The target is an ester cyclase from Chitinophagaceae, or possibly one domain of it, with this sequence: MDTILEKNKAIVKRFNYEVIQGKNAQAFDEIVHAQFVNHSVPAGAGNAGKDGVLQFLQLMWQVFPDLNVTINMQIAEDDLVMTYKTFQGTHKGTYMGIEPTNKSVSFSTIDIIRLNDDQAIEHWSIRDNSALWQQLTQNK

The starting design is a nanobody, a single antibody domain with three binding loops called CDR1, CDR2 and CDR3: QVQLVESGGGLVQPGGRLRLSCAASGFGFYVEIMQWYRQSPGTERELVAAIPIRGGSTDYGDSVKGRFTISRDNAKTTVYLEMNSLKPEDTATYYCSAEFDFTPYWGRGTQVTVSS

The two are predicted to dock like this:
């Protein structure tokens, strides 16, 4: 039981370090379930599946090519892992109409992942977009 | 269902005014930033204005600063664009946008035509 919880945390850590930070396409395919659903995508908006996660990451990498992840806390119960983490990066690509500023930015998220067969199958998230926006638009 | 519905476009003389509205529904309101973009035929979409929903600075494209004002209602479900001193160069389809997971979601657009 404790071993399963630690295994699930390790899978989510691998996703953060190898995929999000490390851009490892093979690790992405191994960790993300083919039937993955991102519940934080509004209904009918499209792109809530596995392809949508990759598209999101590719957008993030274009905006922050040096994206770094710091995991602040993880909690696991049953088949769920919650991760509180901080992204850091340099603003090198256009984001929401804001051309590259070269500013160093930091913003945090809380992400909940459900695991099935050692793969991420469901996701919920809260992101502090206000902090990111303020950092990018400060001194304009 | 997620919806962004623009309204308030139309034909106006140079120097005139228009007020655009964007009603947002179905997002669960994790959206932190709403924006107006515009696009003329043969050009790329350009940022017109942006407003953080939870507070923070509004932002404007250089070509509209001082003439356009973005605002929101108290319920944070409708975003407005007040357009003053309109020029023929402002002729475009205006799109409301909301960002979620670095992905913009778009309305259908409303046409603004500035001509004598």
């Amino acid at each position: 039981m404790d071993t399963i919880l630690e295994k699930n945390k390790a899978i989510v850590k691998r996703f953060n370090y190898e995929v999000i930070q490390g851009k490892n396409a093979q690790a992405f395919d191994e960790i993300v379930h083919a039937q993955f659903v991102n519940h934080s995508v509004p209904a009918g908006a499209g792109n809530a599946g596995k392809d949508g996660v990759l598209q999101f990451l590719q957008l993030m990498w274009q905006v922050f090519p040096d994206l770094n992840v710091t995991i602040n806390m993880q909690i696991a119960e049953d088949d769920l892992v919650m991760t509180y983490k901080t992204f850091q990066g340099t603003h090198k690509g256009t984001y929401m109409g804001i051309e590259p500023t070269n500013k160093s930015v930091s913003f945090s998220t809380i992400d909940i992942i459900r695991l099935n067969d050692d793969q991420a199958i469901e996701h919920w998230s809260i992101r502090d977009n206000s902090a990111l926006w303020q950092q990018l638009t400060q001194n304009k | 269902q997620v919806q962004l519905v623009e309204s308030g476009g139309g034909l106006v003389q140079p120097g005139g005014r228009l007020r655009l509205s964007c009603a947002a529904s179905g997002f669960g309101f994790y959206v932190e930033i709403m924006q107006w973009y515009r696009q003329s035929p043969g050009t790329e979409r350009e940022l017109v204005a942006a407003i953080p929903i939870r507070g923070g600075s509004t932002d404007y494209g250089d070509s509209v600063k001082g003439r356009f004002t973005i605002s929101r209602d108290n319920a944070k479900t409708t975003v407005y664009l007040e357009m003053n001193s309109l020029k023929p160069e402002d002729t475009a389809t205006y799109y409301c946008s909301a960002e979620f997971d670095f992905t913009p979601y778009w309305g259908r657009g409303t046409q603004v035509t500035v001509s004598s």

Modelling finds no convincing way to seat this nanobody on the target, so it begins without a defined interface. Every structure here is computed, as is every verdict on whether a mutation strengthens, weakens or preserves binding. Residues are numbered sequentially along each chain, not by an antibody scheme. Each mutant is made from, and compared with, the best design so far, called the current lead.

The first mutant changes binder Phe102 to His in CDR3, where the original ring has no established contacts. Predicted affinity goes down. The histidine likewise has no dependable placement. It is smaller and more polar than phenylalanine, so a loss of hydrophobic surface is a possible cause.

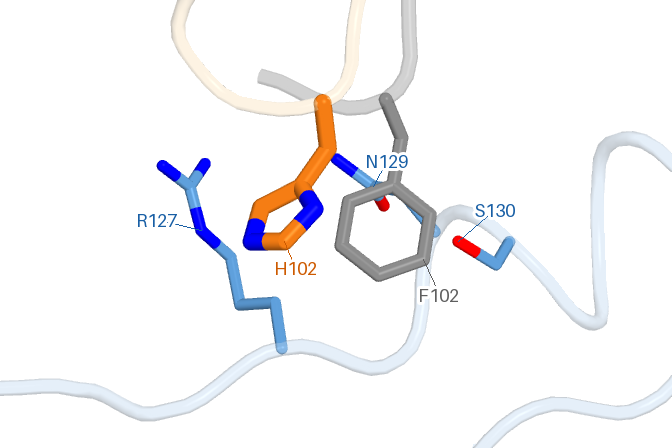
Phe102 to His near target Arg127, Asn129 and Ser130, with the old binder laid onto the new pose, the old side chain gray, the new one orange and target residues blue. Dashes in these pictures mark polar contacts in a single prediction; a bond that most other predictions lack is treated as absent in the text.

The next mutant combines Ile33 to Leu in CDR1, Gly56 to Arg in CDR2, and Phe100 to Tyr and Asp101 to Gly in CDR3. None of the original residues has a known partner. Relative to the current lead, the set is predicted to be detrimental to binding. The pose remains uncertain, and the effects of the four mutations cannot be separated.

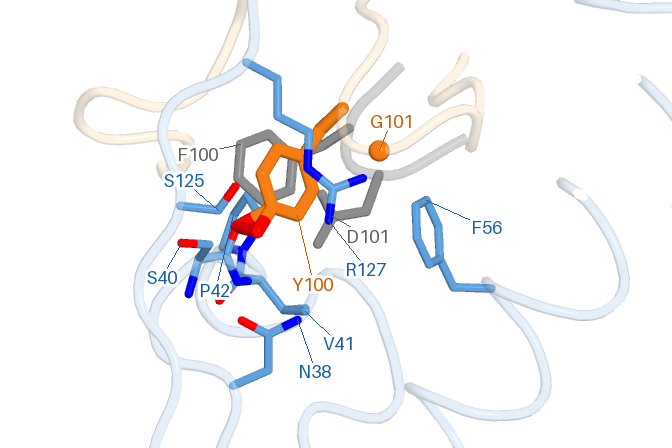
Phe100 to Tyr and Asp101 to Gly, with target residues including Val41, Pro42, Phe56 and Arg127.

Changing binder Asp59 to Asn removes a charge from a CDR2 residue with no assigned contacts. In this variant, predicted recognition of the target is about equal to that of the current lead. The asparagine rests against target Trp133. The two side chains are nearly the same shape, which may explain the small effect, and Asp59 stays.

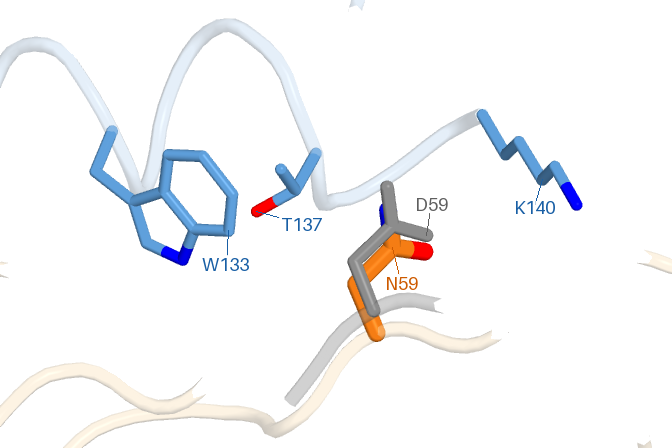
Asp59 to Asn, with target Trp133, Thr137 and Lys140.

Pro52 to Phe puts a large aromatic group into binder CDR2, in place of a proline whose position on the target is unresolved. The mutant's computed affinity decreases. It still lacks a reliable pose, so no contact accounts for the loss.

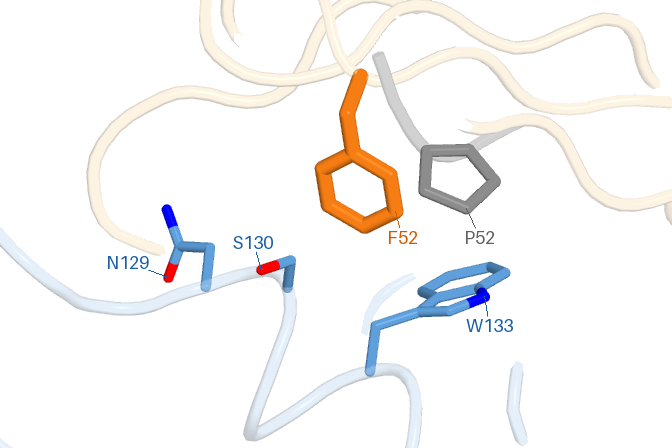
Pro52 to Phe, with target Asn129, Ser130 and Trp133.

Nearby, binder Ala50, also without a known partner, changes to Ile. Binding is predicted to weaken. The nanobody again fails to settle, leaving it unclear whether the branched side chain crowds the target or its own neighbours.

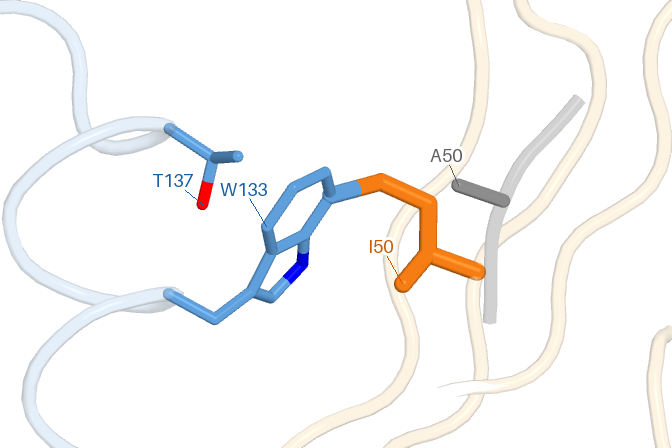
Ala50 to Ile, with target Trp133 and Thr137.

Another mutant alters all three binder loops with Gly26 to Pro, Ala50 to Lys, Phe100 to His and Asp101 to Asn, at positions that have no defined contacts. By the calculation, the combination is likely to hinder binding. No trustworthy pose emerges, and no single mutation can be blamed.

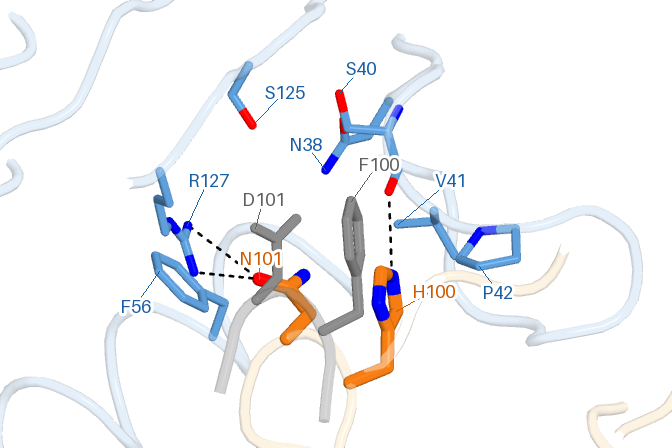
Asp101 to Asn and Phe100 to His, with target residues including Asn38, Val41, Pro42 and Arg127.

Binder Phe102, still without assigned contacts, now changes to Val. Modelled recognition is poorer than in the current lead, and the placement stays unresolved. Valine is hydrophobic but small, so this result and the histidine mutant together suggest that the position needs both size and nonpolar character.

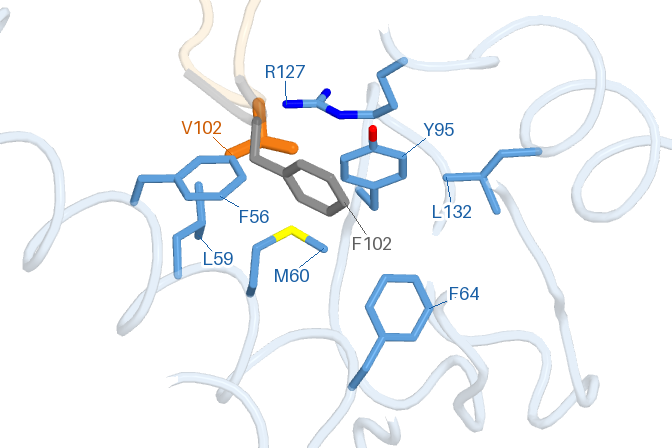
Phe102 to Val, with target residues including Phe56, Leu59, Met60 and Phe64.

The next mutant carries Tyr30 to Phe in CDR1, Pro52 to Leu in CDR2, and Phe100 to Val and Thr103 to Val in CDR3. The four original residues have no established partners. Predicted affinity increases, and this mutant becomes the current lead.

The nanobody now has a defined seat. Its Phe30 lies against the target loop of Ser40, Val41 and Pro42, and its Val100 also meets Val41 and Pro42. Binder Leu52 packs against the helical Ser130 and Trp133, while binder Val103 reaches Leu59 on another target helix. Two hydroxyl groups are gone and all four new side chains are nonpolar, which plausibly suits these largely hydrophobic patches. The credit belongs to the set as a whole.

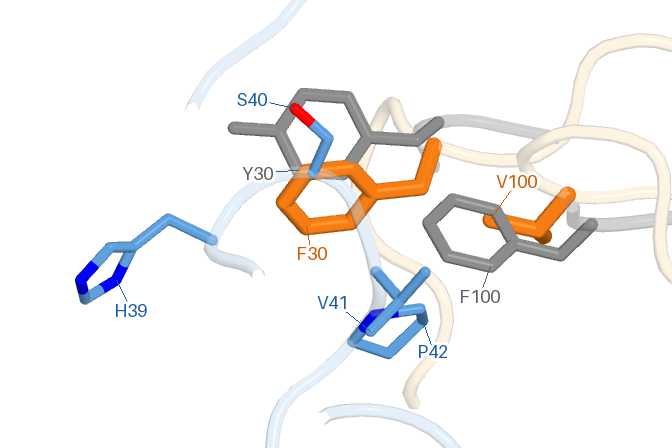
Tyr30 to Phe and Phe100 to Val beside target His39, Ser40, Val41 and Pro42, with the old binder laid onto the new pose.

In this lead, binder Phe102 sits among target Phe56, Leu59, Met60, Val63, Phe64 and Tyr95. The next mutation is Phe102 to Glu. Computed affinity falls sharply, and the defined pose is lost. A carboxylate in such an oily pocket would give up its water with little compensation. All three replacements at this position fit the view that a large hydrophobic ring anchors the interface.

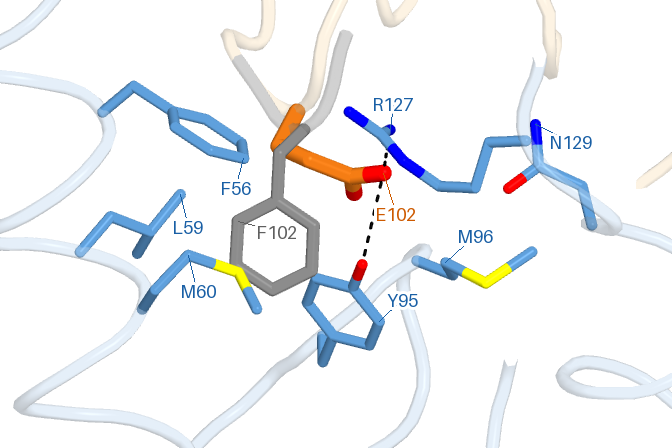
Phe102 to Glu, with target residues including Phe56, Leu59, Met60 and Tyr95.

The neighbouring binder residue, Asp101, touches target Phe56 and forms a salt bridge with target Arg127. It changes to Gln. Relative to the current lead, this is predicted to benefit binding, and the mutation is kept. The glutamine preserves the Phe56 contact and trades the salt bridge for a hydrogen bond to Ser125, on a target strand. A longer, neutral side chain may reach that hydroxyl while costing less to bury beside an aromatic ring. A salt bridge is not automatically the best use of a position.

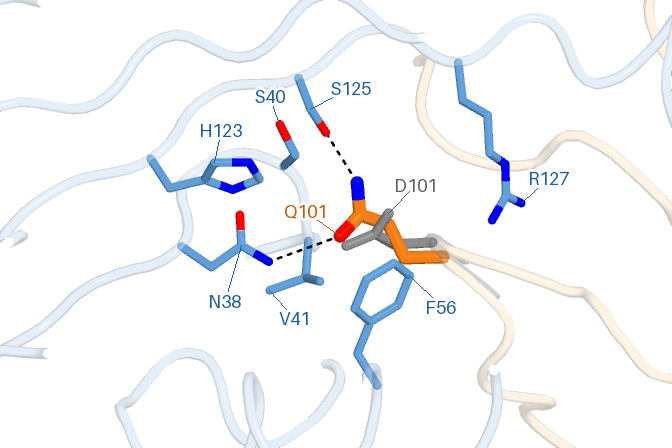
Asp101 to Gln, with target residues including Phe56, Ser125 and Arg127.

Ile33 to Ser shrinks a binder CDR1 residue that leans on target Tyr95 and Trp133. Predicted recognition is greatly improved, and this variant takes over as the current lead.

The serine touches target Met96 instead, and the surrounding contacts rearrange. Binder Glu32 exchanges its packing against target Asn129 for a salt bridge with Arg127. Binder Gln35 gains contact with target Gly97, and binder Leu52 with Asn129, while binder Tyr37 loses its hydrogen bonds to the backbone of Met96 and Gly97. The bulky isoleucine may have been keeping the loops from a better fit, so the gain probably owes more to this resettling than to the serine's own contact.

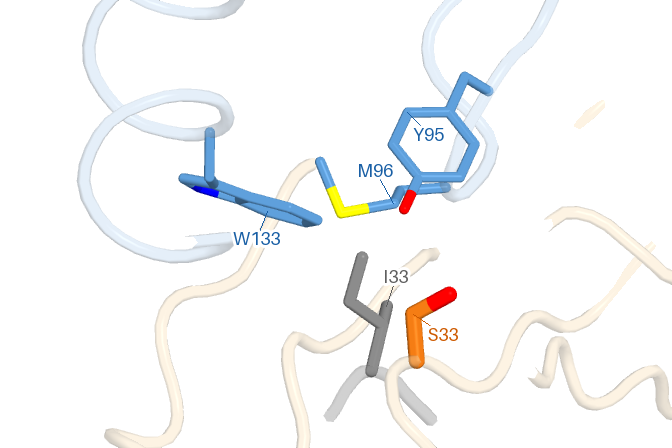
Ile33 to Ser, with target Tyr95, Met96 and Trp133.

Binder Gln101 now hydrogen-bonds to target Asn38 and Ser125 and packs against Val41 and Phe56. It changes to Trp. The mutant's predicted affinity decreases. The indole contacts target Phe56, Phe107, Thr109, Arg127 and Asn129, but both hydrogen bonds disappear. Elsewhere, binder Ala50, Glu99 and Phe102 pick up contacts, while Leu52, Val100 and Val103 lose their hold on target Asn129, Val41 and Gln55, respectively. The extra bulk seems to shift the interface without repaying the lost polar pairing.

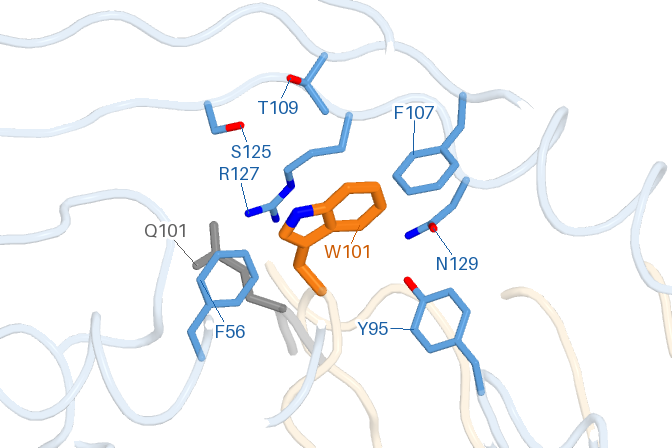
Gln101 to Trp, with target residues including Phe56, Phe107, Thr109, Ser125 and Arg127.

Glu32 to Leu replaces the binder side chain that forms a salt bridge with target Arg127 and a hydrogen bond with Asn129. Modelled affinity drops steeply. The leucine packs against target Tyr95 and Asn129, and binder Glu99 also meets Tyr95, but binder Leu52 slips off Asn129. With position 101 already neutral, removing this carboxylate probably leaves Arg127 in the interface without a countercharge.

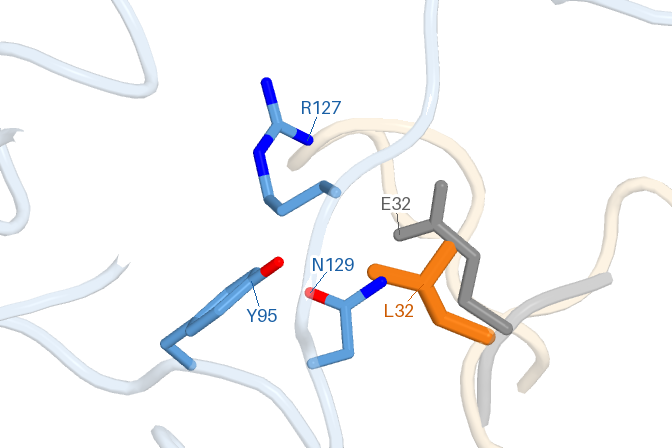
Glu32 to Leu, with target Tyr95, Arg127 and Asn129.

In CDR3, binder Glu99 makes a hydrogen bond to the backbone of target Met96. Changing it to Ile is predicted to be detrimental to binding. The isoleucine only grazes target Tyr95 and Met96. A hydrocarbon side chain cannot pair with a backbone polar group, and such light contact appears to be a poor substitute.

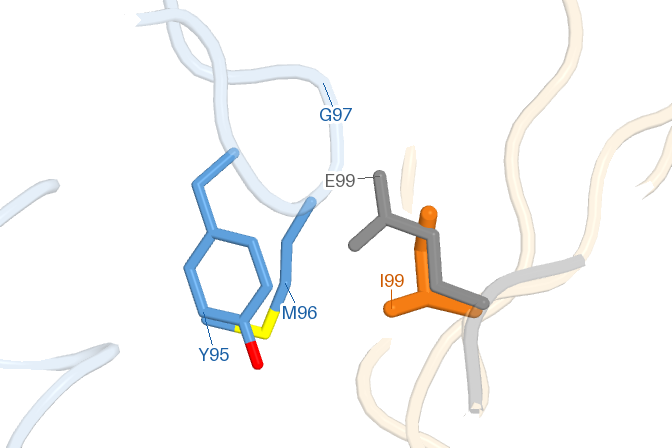
Glu99 to Ile, with target Tyr95, Met96 and Gly97.

A further mutant combines Phe30 to Leu, Glu32 to Gln and Gln35 to His in CDR1 with Ser57 to Tyr in CDR2. In the current lead, Phe30 covers target Ser40 to Pro42, Glu32 pairs with Arg127 and Asn129, Gln35 touches Met96 and Gly97, and Ser57 rests on Trp133. Predicted recognition is far poorer in this variant.

Leu30 keeps the same partners. His35 packs on target Met96 and hydrogen-bonds to its backbone, and Tyr57 adds packing and a hydrogen bond with target Gln134. Binder Glu99 gains contact with Tyr95. However, Gln32 offers Arg127 only a hydrogen bond, binder Gln101 loses its bond to Ser125, and binder Val103 leaves Gln55. Losing the charge at position 32 would agree with the leucine result, although any of the four mutations may contribute.

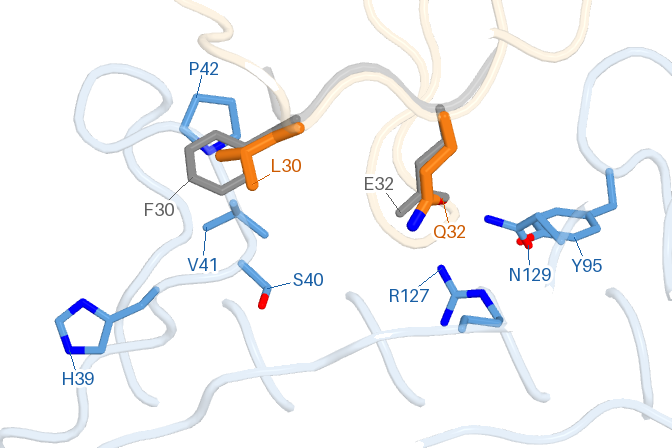
Phe30 to Leu and Glu32 to Gln, with target residues including Val41, Pro42, Arg127 and Asn129.

The best design overall is therefore the lead that emerged from Ile33 to Ser: QVQLVESGGGLVQPGGRLRLSCAASGFGFFVESMQWYRQSPGTERELVAAILIRGGSTDYGDSVKGRFTISRDNAKTTVYLEMNSLKPEDTATYYCSAEVQFVPYWGRGTQVTVSS

It also carries Tyr30 to Phe, Pro52 to Leu, Phe100 to Val, Asp101 to Gln and Thr103 to Val. Its interface is modelled with confidence, and its predicted binding is far better than that of the starting design.

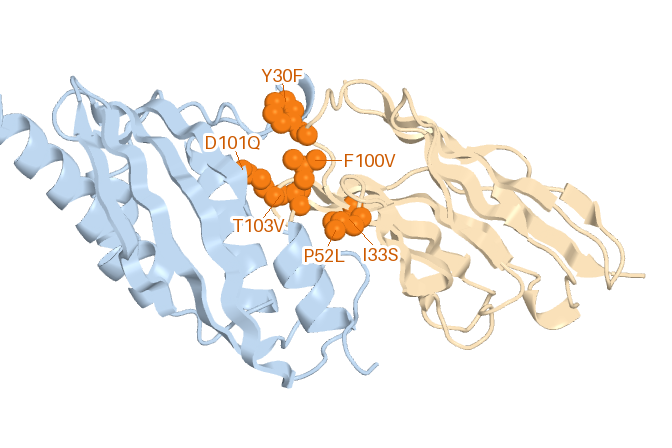
The final complex, with the target pale blue, the binder pale orange and the side chains that differ from the start as orange spheres.

For this target, the predictions favor a large hydrophobic ring at binder position 102, filling the pocket lined by target Phe56, Leu59, Met60, Val63, Phe64 and Tyr95. Around it they favor, as a group, nonpolar residues at binder positions 30 and 100 against the Val41 and Pro42 loop, at 52 against Trp133, and at 103 against Leu59.

The preferred polar contacts are specific: an acid at binder position 32 for target Arg127, a neutral glutamine at 101 for Asn38 and Ser125, and a hydrogen-bonding side chain at 99 for the Met96 backbone. Position 33 does best with a small residue such as serine. The predictions argue against shrinking or charging the anchor at 102, against bulk at 33, and against replacing the polar residues at 32, 99 and 101 with hydrophobic ones, even when these make new contacts.